The surface that this minibinder covered was mostly helical: a hydrophobic patch of phenylalanine, isoleucine and leucine side chains, bordered by acidic residues, a glutamine and a lysine. It belonged to a sigma-70 family RNA polymerase sigma factor from Clostridium.

The target sequence, possibly a single domain of the protein: MKNYDKIQVLVTKSKSGEDTAFEELLKHFKPLIIIQARDIYANGYDLDDLIQIGAIALFKAILAYDATNENFSNYATAAIKNNLKNLTFFRMKS

The starting binder: SAERLLRLVRRMARQNPEFRRFLGILERQDGGSGEPSPELLRRYRIAALAFNPELAEEIEAAA

Modelled complex:
Amino acid sequence: MKNYDKIQVLVTKSKSGEDTAFEELLKHFKPLIIIQARDIYANGYDLDDLIQIGAIALFKAILAYDATNENFSNYATAAIKNNLKNLTFFRMKS
Amino acid sequence: SAERLLRLVRRMARQNPEFRRFLGILERQDGGSGEPSPELLRRYRIAALAFNPELAEEIEAAA
């Protein structure tokens, strides 16, 4: 099975509630998540916190993915980047 | 406090099935003891913020 086809199967299984399929997708995307998280500076939050936020972005991307979009990998990559860049870890002080 | 954070997290999970499902994944990864470790509590806080950014002040106050 090609990697592309394997990813599509895992996305379908993850959407249906198979948490082990999500965990397998997370292993695949973990290197990208780490690279993106290392580029983010957030006071009071460590790298593990940012990696978890990337994992949540992947989780949400799986649930939101529509087959009319680009391939899943491109869709998920954009979701991970956007969520890490738009994250608010601490209250705005005003 | 852990107790206040857990009450808030439970409320949020009742209102958000996707958040509830993700919490279950975190709990299984934490070893599935049934009692939250300190590491699991930190992960709950981060997940609560990521799923409910509009509630950030309430989440941080509970932690």
């Amino acid at each position: 099975m090609k990697n592309y086809d394997k990813i599509q199967v895992l996305v379908t299984k993850s959407k249906s509630g198979e948490d082990t399929a999500f965990e397998e997708l997370l292993k695949h995307f973990k290197p990208l998540i780490i690279i993106q998280a290392r580029d983010i500076y957030a006071n009071g939050y460590d790298l593990d916190d940012l990696i978890q936020i990337g994992a949540i972005a992947l989780f949400k991307a799986i649930l939101a993915y529509d087959a009319t979009n680009e391939n899943f990998s491109n869709y998920a990559t954009a979701a991970i980047k956007n969520n890490l860049k738009n994250l608010t870890f601490f209250r705005m002080k005003s | 406090s852990a107790e206040r954070l857990l009450r808030l997290v439970r409320r949020m999970a009742r209102q958000n099935p996707e958040f509830r499902r993700f919490l279950g994944i975190l709990e299984r990864q934490d070893g599935g003891s049934g009692e939250p470790s300190p590491e699991l509590l930190r992960r709950y806080r981060i997940a609560a913020l990521a799923f409910n950014p509009e509630l950030a002040e309430e989440i941080e106050a509970a932690a």

Every structure and outcome described here was computed, and no binding measurement backs any of them.

## Variant 1: positions 18 and 50

The binder received tyrosine in place of Glu18 and valine in place of Ala50. Glu18, on its second helix, had rested against target Leu63. Ala50, on its third, had touched target Ile56 and made a backbone hydrogen bond to Lys60.

The variant was predicted to bind worse than the starting design. Tyr18 still met Leu63, while Val50 reached target Ile53 and Ile56 but lost the hydrogen bond. That loss may have outweighed the extra packing, although neither swap was tested alone.

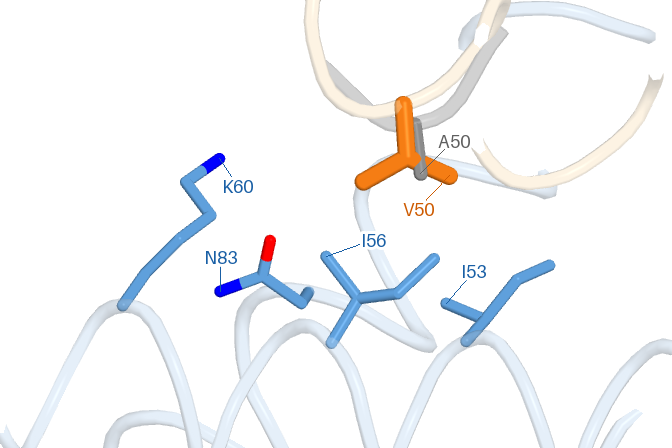
Valine in place of binder Ala50, with the old side chain gray, the new one orange, and target Ile53, Ile56, Lys60 and Asn83 blue. Each close-up shows one of several predicted models, with close polar atoms joined by dashes; only those that persist from model to model count as bonds in the text.

## Variant 2: positions 42 and 49

The third helix took asparagine in place of Arg42 and tyrosine in place of Leu49. Arg42 had formed a salt bridge with target Asp49, and Leu49 had grazed target Tyr45.

The pair was predicted to be harmless but no improvement, so the starting design stayed. Asn42 hydrogen-bonded to Asp49, and Tyr49 lay against target Leu87. New packing perhaps offset the lost charge pairing.

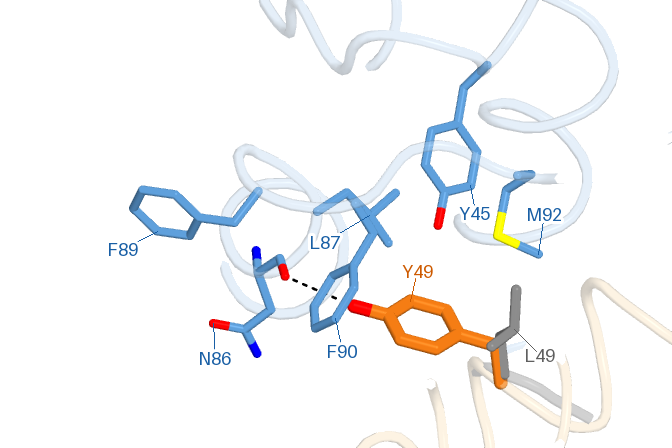
Tyrosine in place of binder Leu49, with target Tyr45, Leu87, Phe89 and Phe90.

## Variant 3: positions 43 and 47

This variant put glutamate in place of Arg43 and glycine in place of Ala47, both on the third helix. Arg43 had held target Gln52 through packing and a backbone hydrogen bond, while Ala47 had brushed Gln52 and Ile56.

By the model, it was far less likely to bind. Glu43 only skimmed Gln52, and Gly47 only skimmed Ile56. Nearby target Asp48 and Asp49 may have repelled the glutamate, and glycine tends to destabilize helices.

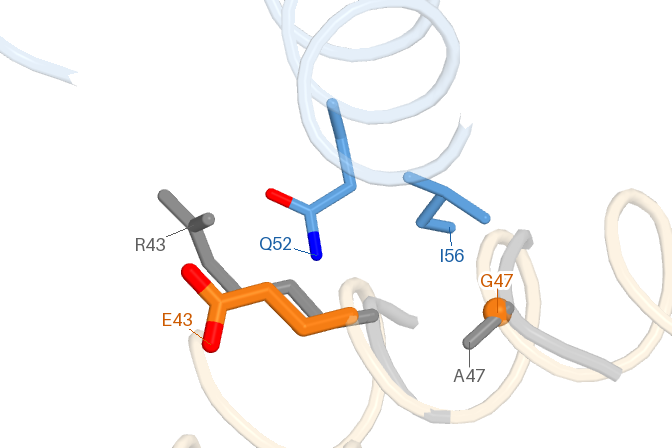
Glutamate and glycine in place of binder Arg43 and Ala47, with target Gln52 and Ile56.

## Variant 4: positions 51 and 60

The swaps were glutamate in place of Phe51 and glutamine in place of Glu60. Phe51, on the third helix, had lain against target Ile56, Phe59 and Lys60. Glu60, on the fourth, had scarcely reached target Tyr45 and Arg91.

The variant underperformed in silico. Glu51 formed a salt bridge with Lys60, but the ring's packing disappeared, as did binder Ala50's hydrogen bond. Gln60 stayed peripheral. A charge pair was probably poor compensation for the hydrophobic contact.

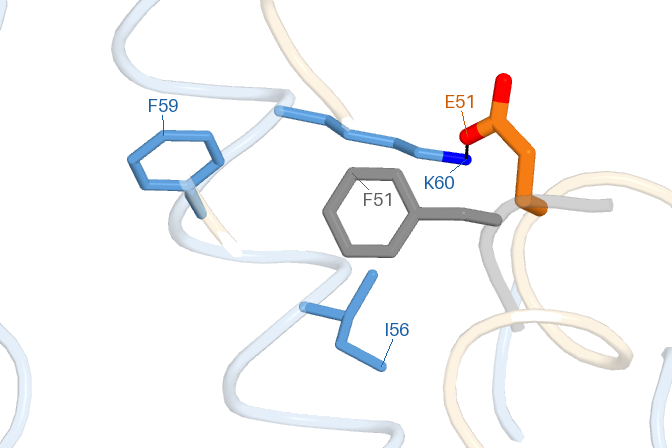
Glutamate in place of binder Phe51, with target Ile56, Phe59 and Lys60.

## Variant 5: positions 46 and 50

The third helix received valine in place of Ile46 and glutamine in place of Ala50. Ile46 had contacted target Tyr45, Asp49, Gln52 and Ile53, and Ala50 had met Ile56 and Lys60.

This pair was predicted to bind better, and the variant became the best design so far. Val46 kept its partners except Tyr45. Gln50 touched both Ile53 and Ile56, as valine had there, but preserved the backbone hydrogen bond to Lys60. Gaining packing without losing that bond could explain the result, though either swap may have contributed.

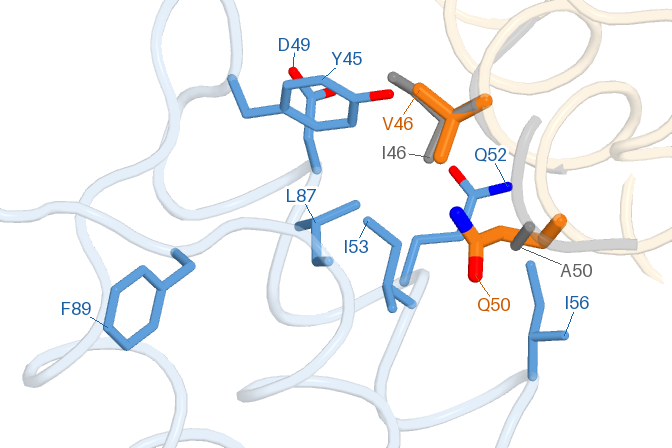
Valine and glutamine in place of binder Ile46 and Ala50, with target Tyr45, Asp49, Gln52, Ile53 and Ile56.

## Variant 6: positions 25 and 26

With Val46 and Gln50 carried forward, the second helix took asparagine in place of Ile25 and histidine in place of Leu26. Ile25 had nestled against target Asp19, Phe22 and Phe59, whereas Leu26 had just reached Gln52.

The swaps were expected to hurt badly. Asn25 kept only Asp19, and His26 had no lasting target contact. A small polar side chain probably made a poor partner for the target's aromatic rings.

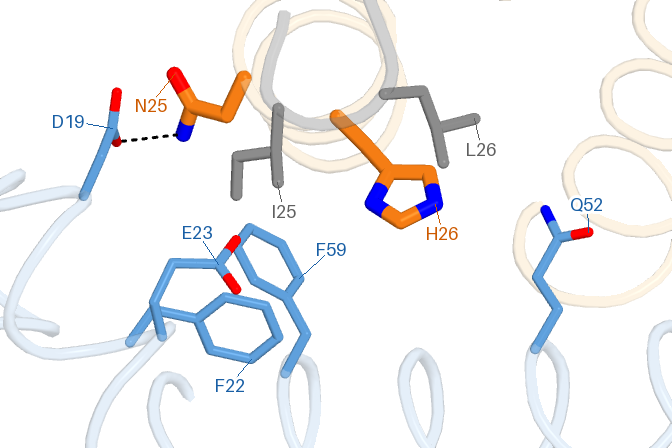
Asparagine and histidine in place of binder Ile25 and Leu26, with target Asp19, Phe22, Gln52 and Phe59.

## Variant 7: positions 18 and 45

Here the binder had aspartate in place of Glu18 and valine in place of Arg45. Glu18 had touched target Leu63, and Arg45, on the third helix, had lacked a steady partner.

The variant performed about equally in silico and was not kept. Asp18 retained Leu63, and binder Val45 and Leu49 met target Phe90. Binder Arg42 and Arg43 gained hydrogen bonds to the target's Gly44 backbone and Gln52, respectively. However, Arg42 lost a salt bridge with target Asp46, and Val46 left target Asp49 and Gln52. Gains and losses apparently cancelled.

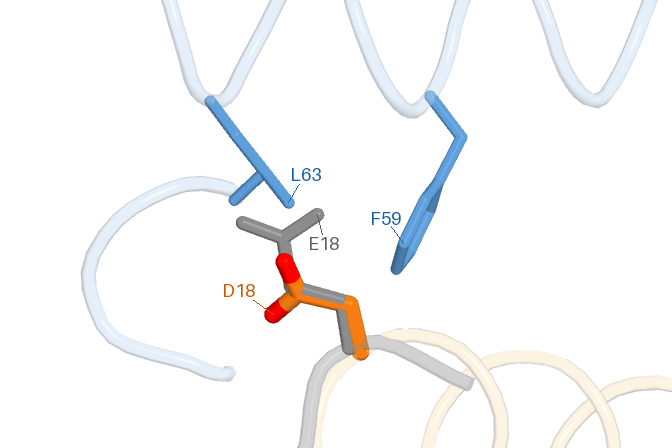
Aspartate in place of binder Glu18, with target Phe59 and Leu63.

## Variant 8: positions 28 and 47

This variant carried glutamate in place of Arg28 and isoleucine in place of Ala47. Arg28, on the second helix, had initially paired with target Asp19 but by now bridged to Glu23. Ala47 had lightly touched target Gln52 and Ile56.

The combination was predicted to be harmful. Ile47 pressed against Gln52 and Ile56, but Glu28 found no stable partner, binder Arg43 lost Gln52, and binder Ile25 lost target Phe59. Reversing a charge beside an acidic surface was a plausible cause, and the branched isoleucine may also have displaced its neighbors.

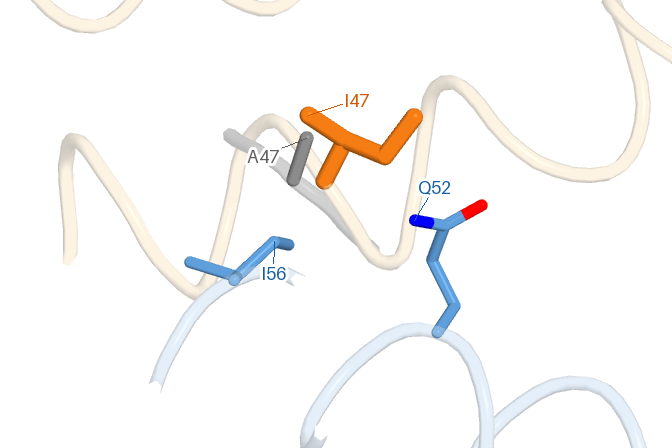
Isoleucine in place of binder Ala47, with target Gln52 and Ile56.

## Variant 9: positions 21 and 43

The binder took lysine in place of Arg21 and tyrosine in place of Arg43. From the second helix, Arg21 had hydrogen-bonded to the target's Ser14 backbone, leaned on Gly17 and Phe59, and formed a salt bridge with Asp19. Arg43 had held target Gln52.

The variant was much less likely to bind, by the model. It could not be placed reliably on the target, so its contacts were unknown. Lysine keeps the charge but lacks arginine's flat, hydrogen-bonding guanidinium group, which may have mattered. Losing Arg43 could equally have been responsible.

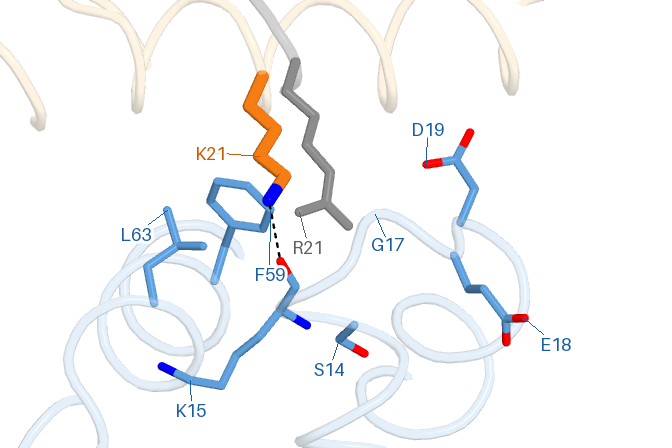
Lysine in place of binder Arg21, with target Ser14, Gly17, Asp19 and Phe59.

## Variant 10: positions 22 and 47

The swaps were tyrosine in place of Phe22 and leucine in place of Ala47. The binder's Phe22, on the second helix, had sat against the target's own Phe22, Ile56 and Phe59. Ala47 had grazed target Gln52 and Ile56.

The variant outperformed the best design so far in silico and replaced it. Tyr22 kept the ring's partners and Leu47 settled onto Ile56. Binder Phe51 lost Ile56, while target Gln52 lost its contact with Val46 and its hydrogen bond from Arg43. Leucine may have filled the space beside Ile56 more comfortably than isoleucine, but its effect could not be separated from the tyrosine's.

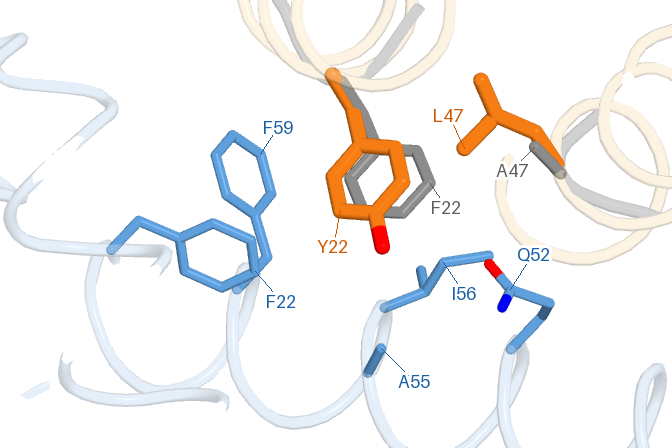
Tyrosine and leucine in place of binder Phe22 and Ala47, with target Phe22, Gln52, Ile56 and Phe59.

## Variant 11: positions 22 and 28

The design, now carrying Tyr22 and Leu47, received glutamine in place of Tyr22 and tyrosine in place of Arg28. Tyr22 had covered target Phe22, Ile56 and Phe59, and Arg28 had paired with target Glu23.

These swaps were predicted to be very harmful. No trustworthy bound arrangement emerged, plausibly because an aromatic anchor and a salt bridge were removed together.

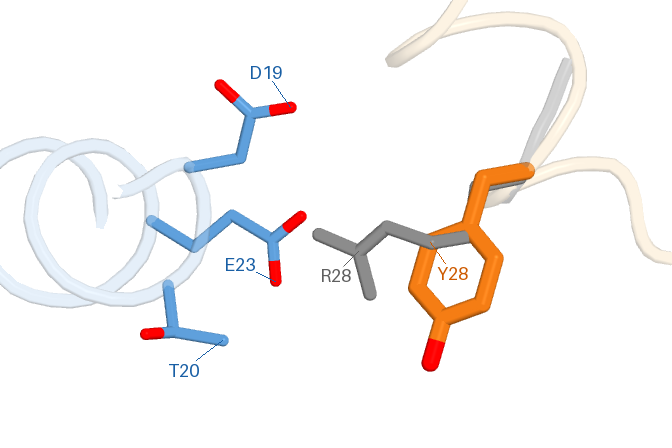
Tyrosine in place of binder Arg28, with the variant laid onto the earlier design's pose beside target Asp19, Thr20 and Glu23.

## Variant 12: positions 18 and 55

This variant put leucine in place of Glu18 and methionine in place of Leu55. Glu18 had met target Leu63, while Leu55, in a binder loop, had made no consistent target contact.

The pair was expected neither to help nor to hurt, and was not kept. Leu18 still met Leu63, Met55 stayed unengaged, and binder Arg45 gained a hydrogen bond to the target's Gly44 backbone. The Leu63 contact seemed not to depend on charge.

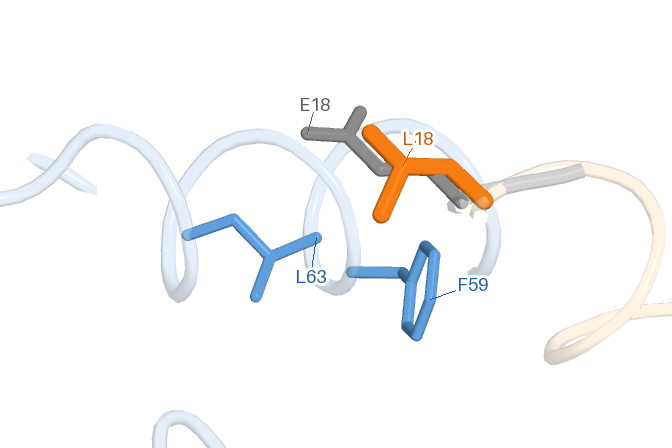
Leucine in place of binder Glu18, with target Phe59 and Leu63.

## Variant 13: positions 18 and 45 again

Aspartate in place of Glu18 and valine in place of Arg45 were now tried on the newer design. There Glu18 had touched target Leu63, and Arg45 had brushed target Gly44 and Asp49.

The variant was predicted to bind about as well, and the best design so far stood. Asp18 kept Leu63, and Val45 reached target Phe90 and Met92. Binder Arg42 bonded to the Gly44 backbone, and Arg43 and Val46 recovered their lost interactions with target Gln52. The contacts did not explain why no benefit followed.

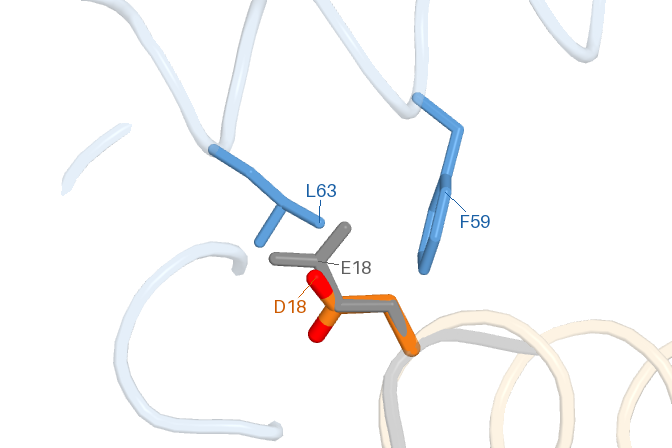
Aspartate in place of binder Glu18, beside target Phe59 and Leu63.

## Variant 14: positions 22 and 28 again

The second helix took alanine in place of Tyr22 and glutamine in place of Arg28. The ring had contacted target Phe22, Ile56 and Phe59, and the arginine had bridged to Glu23.

This variant underperformed severely in silico. Ala22 reached only Phe59, and Gln28 hardly met Glu23. Added contacts from binder Arg43, Gln50 and Phe51 apparently could not make up for the missing ring and charge.

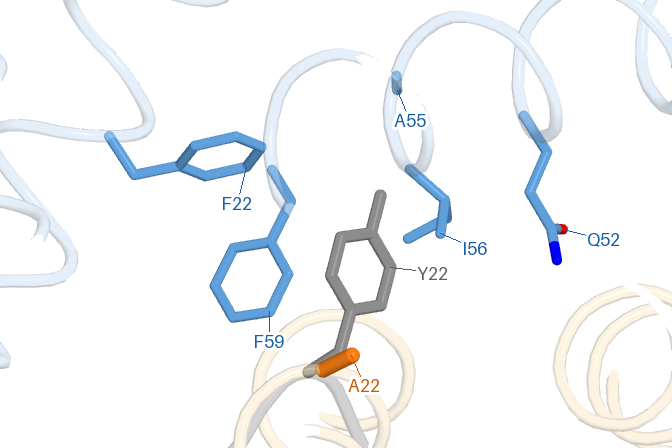
Alanine in place of binder Tyr22, with target Phe22, Ile56 and Phe59.

## Variant 15: positions 25 and 49

The binder received valine in place of Ile25 and glycine in place of Leu49. Ile25 had rested on target Asp19 and Phe22, and Leu49 had skimmed target Tyr45.

It was predicted to bind far worse. Val25 kept the same partners and Gly49 had no steady ones, so the contacts explained little. Glycine may have loosened the third helix, or valine may have fitted less snugly.

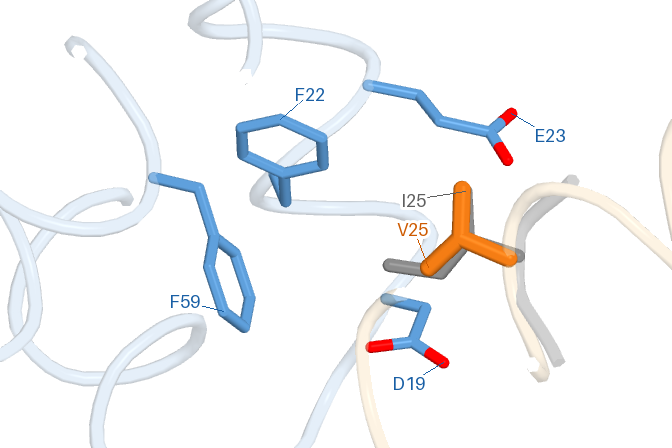
Valine in place of binder Ile25, with target Asp19, Phe22, Glu23 and Phe59.

## Variant 16: positions 18 and 46

The swaps were glutamine in place of Glu18 and glutamate in place of Val46. Glu18 had lain against target Leu63, and Val46 against target Asp49 and Ile53.

Together they were expected to hurt greatly. Gln18 kept Leu63. Glu46 touched Ile53, and both contacted and hydrogen-bonded to target Tyr45, but left Asp49. Binder Phe51 regained target Ile56 and Phe59. The likeliest cost was a negative charge in a partly hydrophobic site beside Asp49.

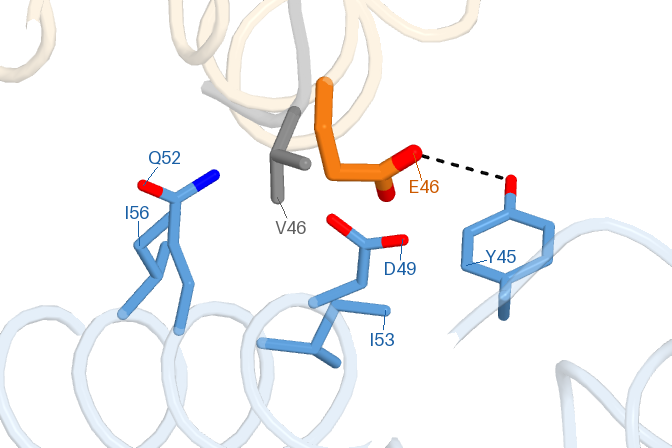
Glutamate in place of binder Val46, with target Tyr45, Asp49, Gln52 and Ile53.

## What the predictions favored

The best design overall was variant 10, which differed from the start by Tyr22, Val46, Leu47 and Gln50. It was predicted to bind far better than the starting binder, with a confidently modelled interface.

Its sequence: SAERLLRLVRRMARQNPEFRRYLGILERQDGGSGEPSPELLRRYRVLALQFNPELAEEIEAAA

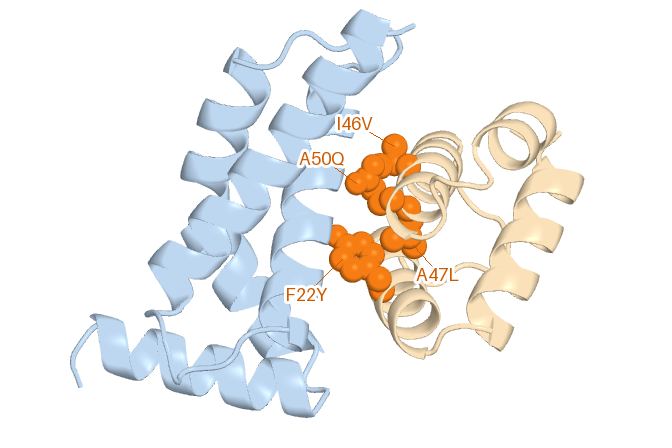
The whole final complex, with the target pale blue, the binder pale orange, and the side chains that differ from the start as orange spheres.

Because swaps always came in pairs, preferences at single positions remained inferences. The predictions favored a binder that covered target Phe22, Ile53, Ile56 and Phe59 from its second and third helices. That meant an aromatic ring at binder position 22, isoleucine at 25, a compact hydrophobic residue at 46 and leucine at 47. Glutamine at 50 added packing while keeping the backbone hydrogen bond to target Lys60, with phenylalanine alongside at 51.

Around this core, they favored arginines facing the target's acidic rim: binder Arg21 with Asp19, Arg28 with Glu23, Arg42 with Asp46 and Asp49, and Arg43 with Asp48. Of these, only Arg42 was replaced without a predicted penalty. Binder positions 18, 45 and 55 also tolerated some change. The predictions argued against small or polar replacements at 22 and 25, acidic side chains at 28, 43, 46 and 51, and glycine within the third helix.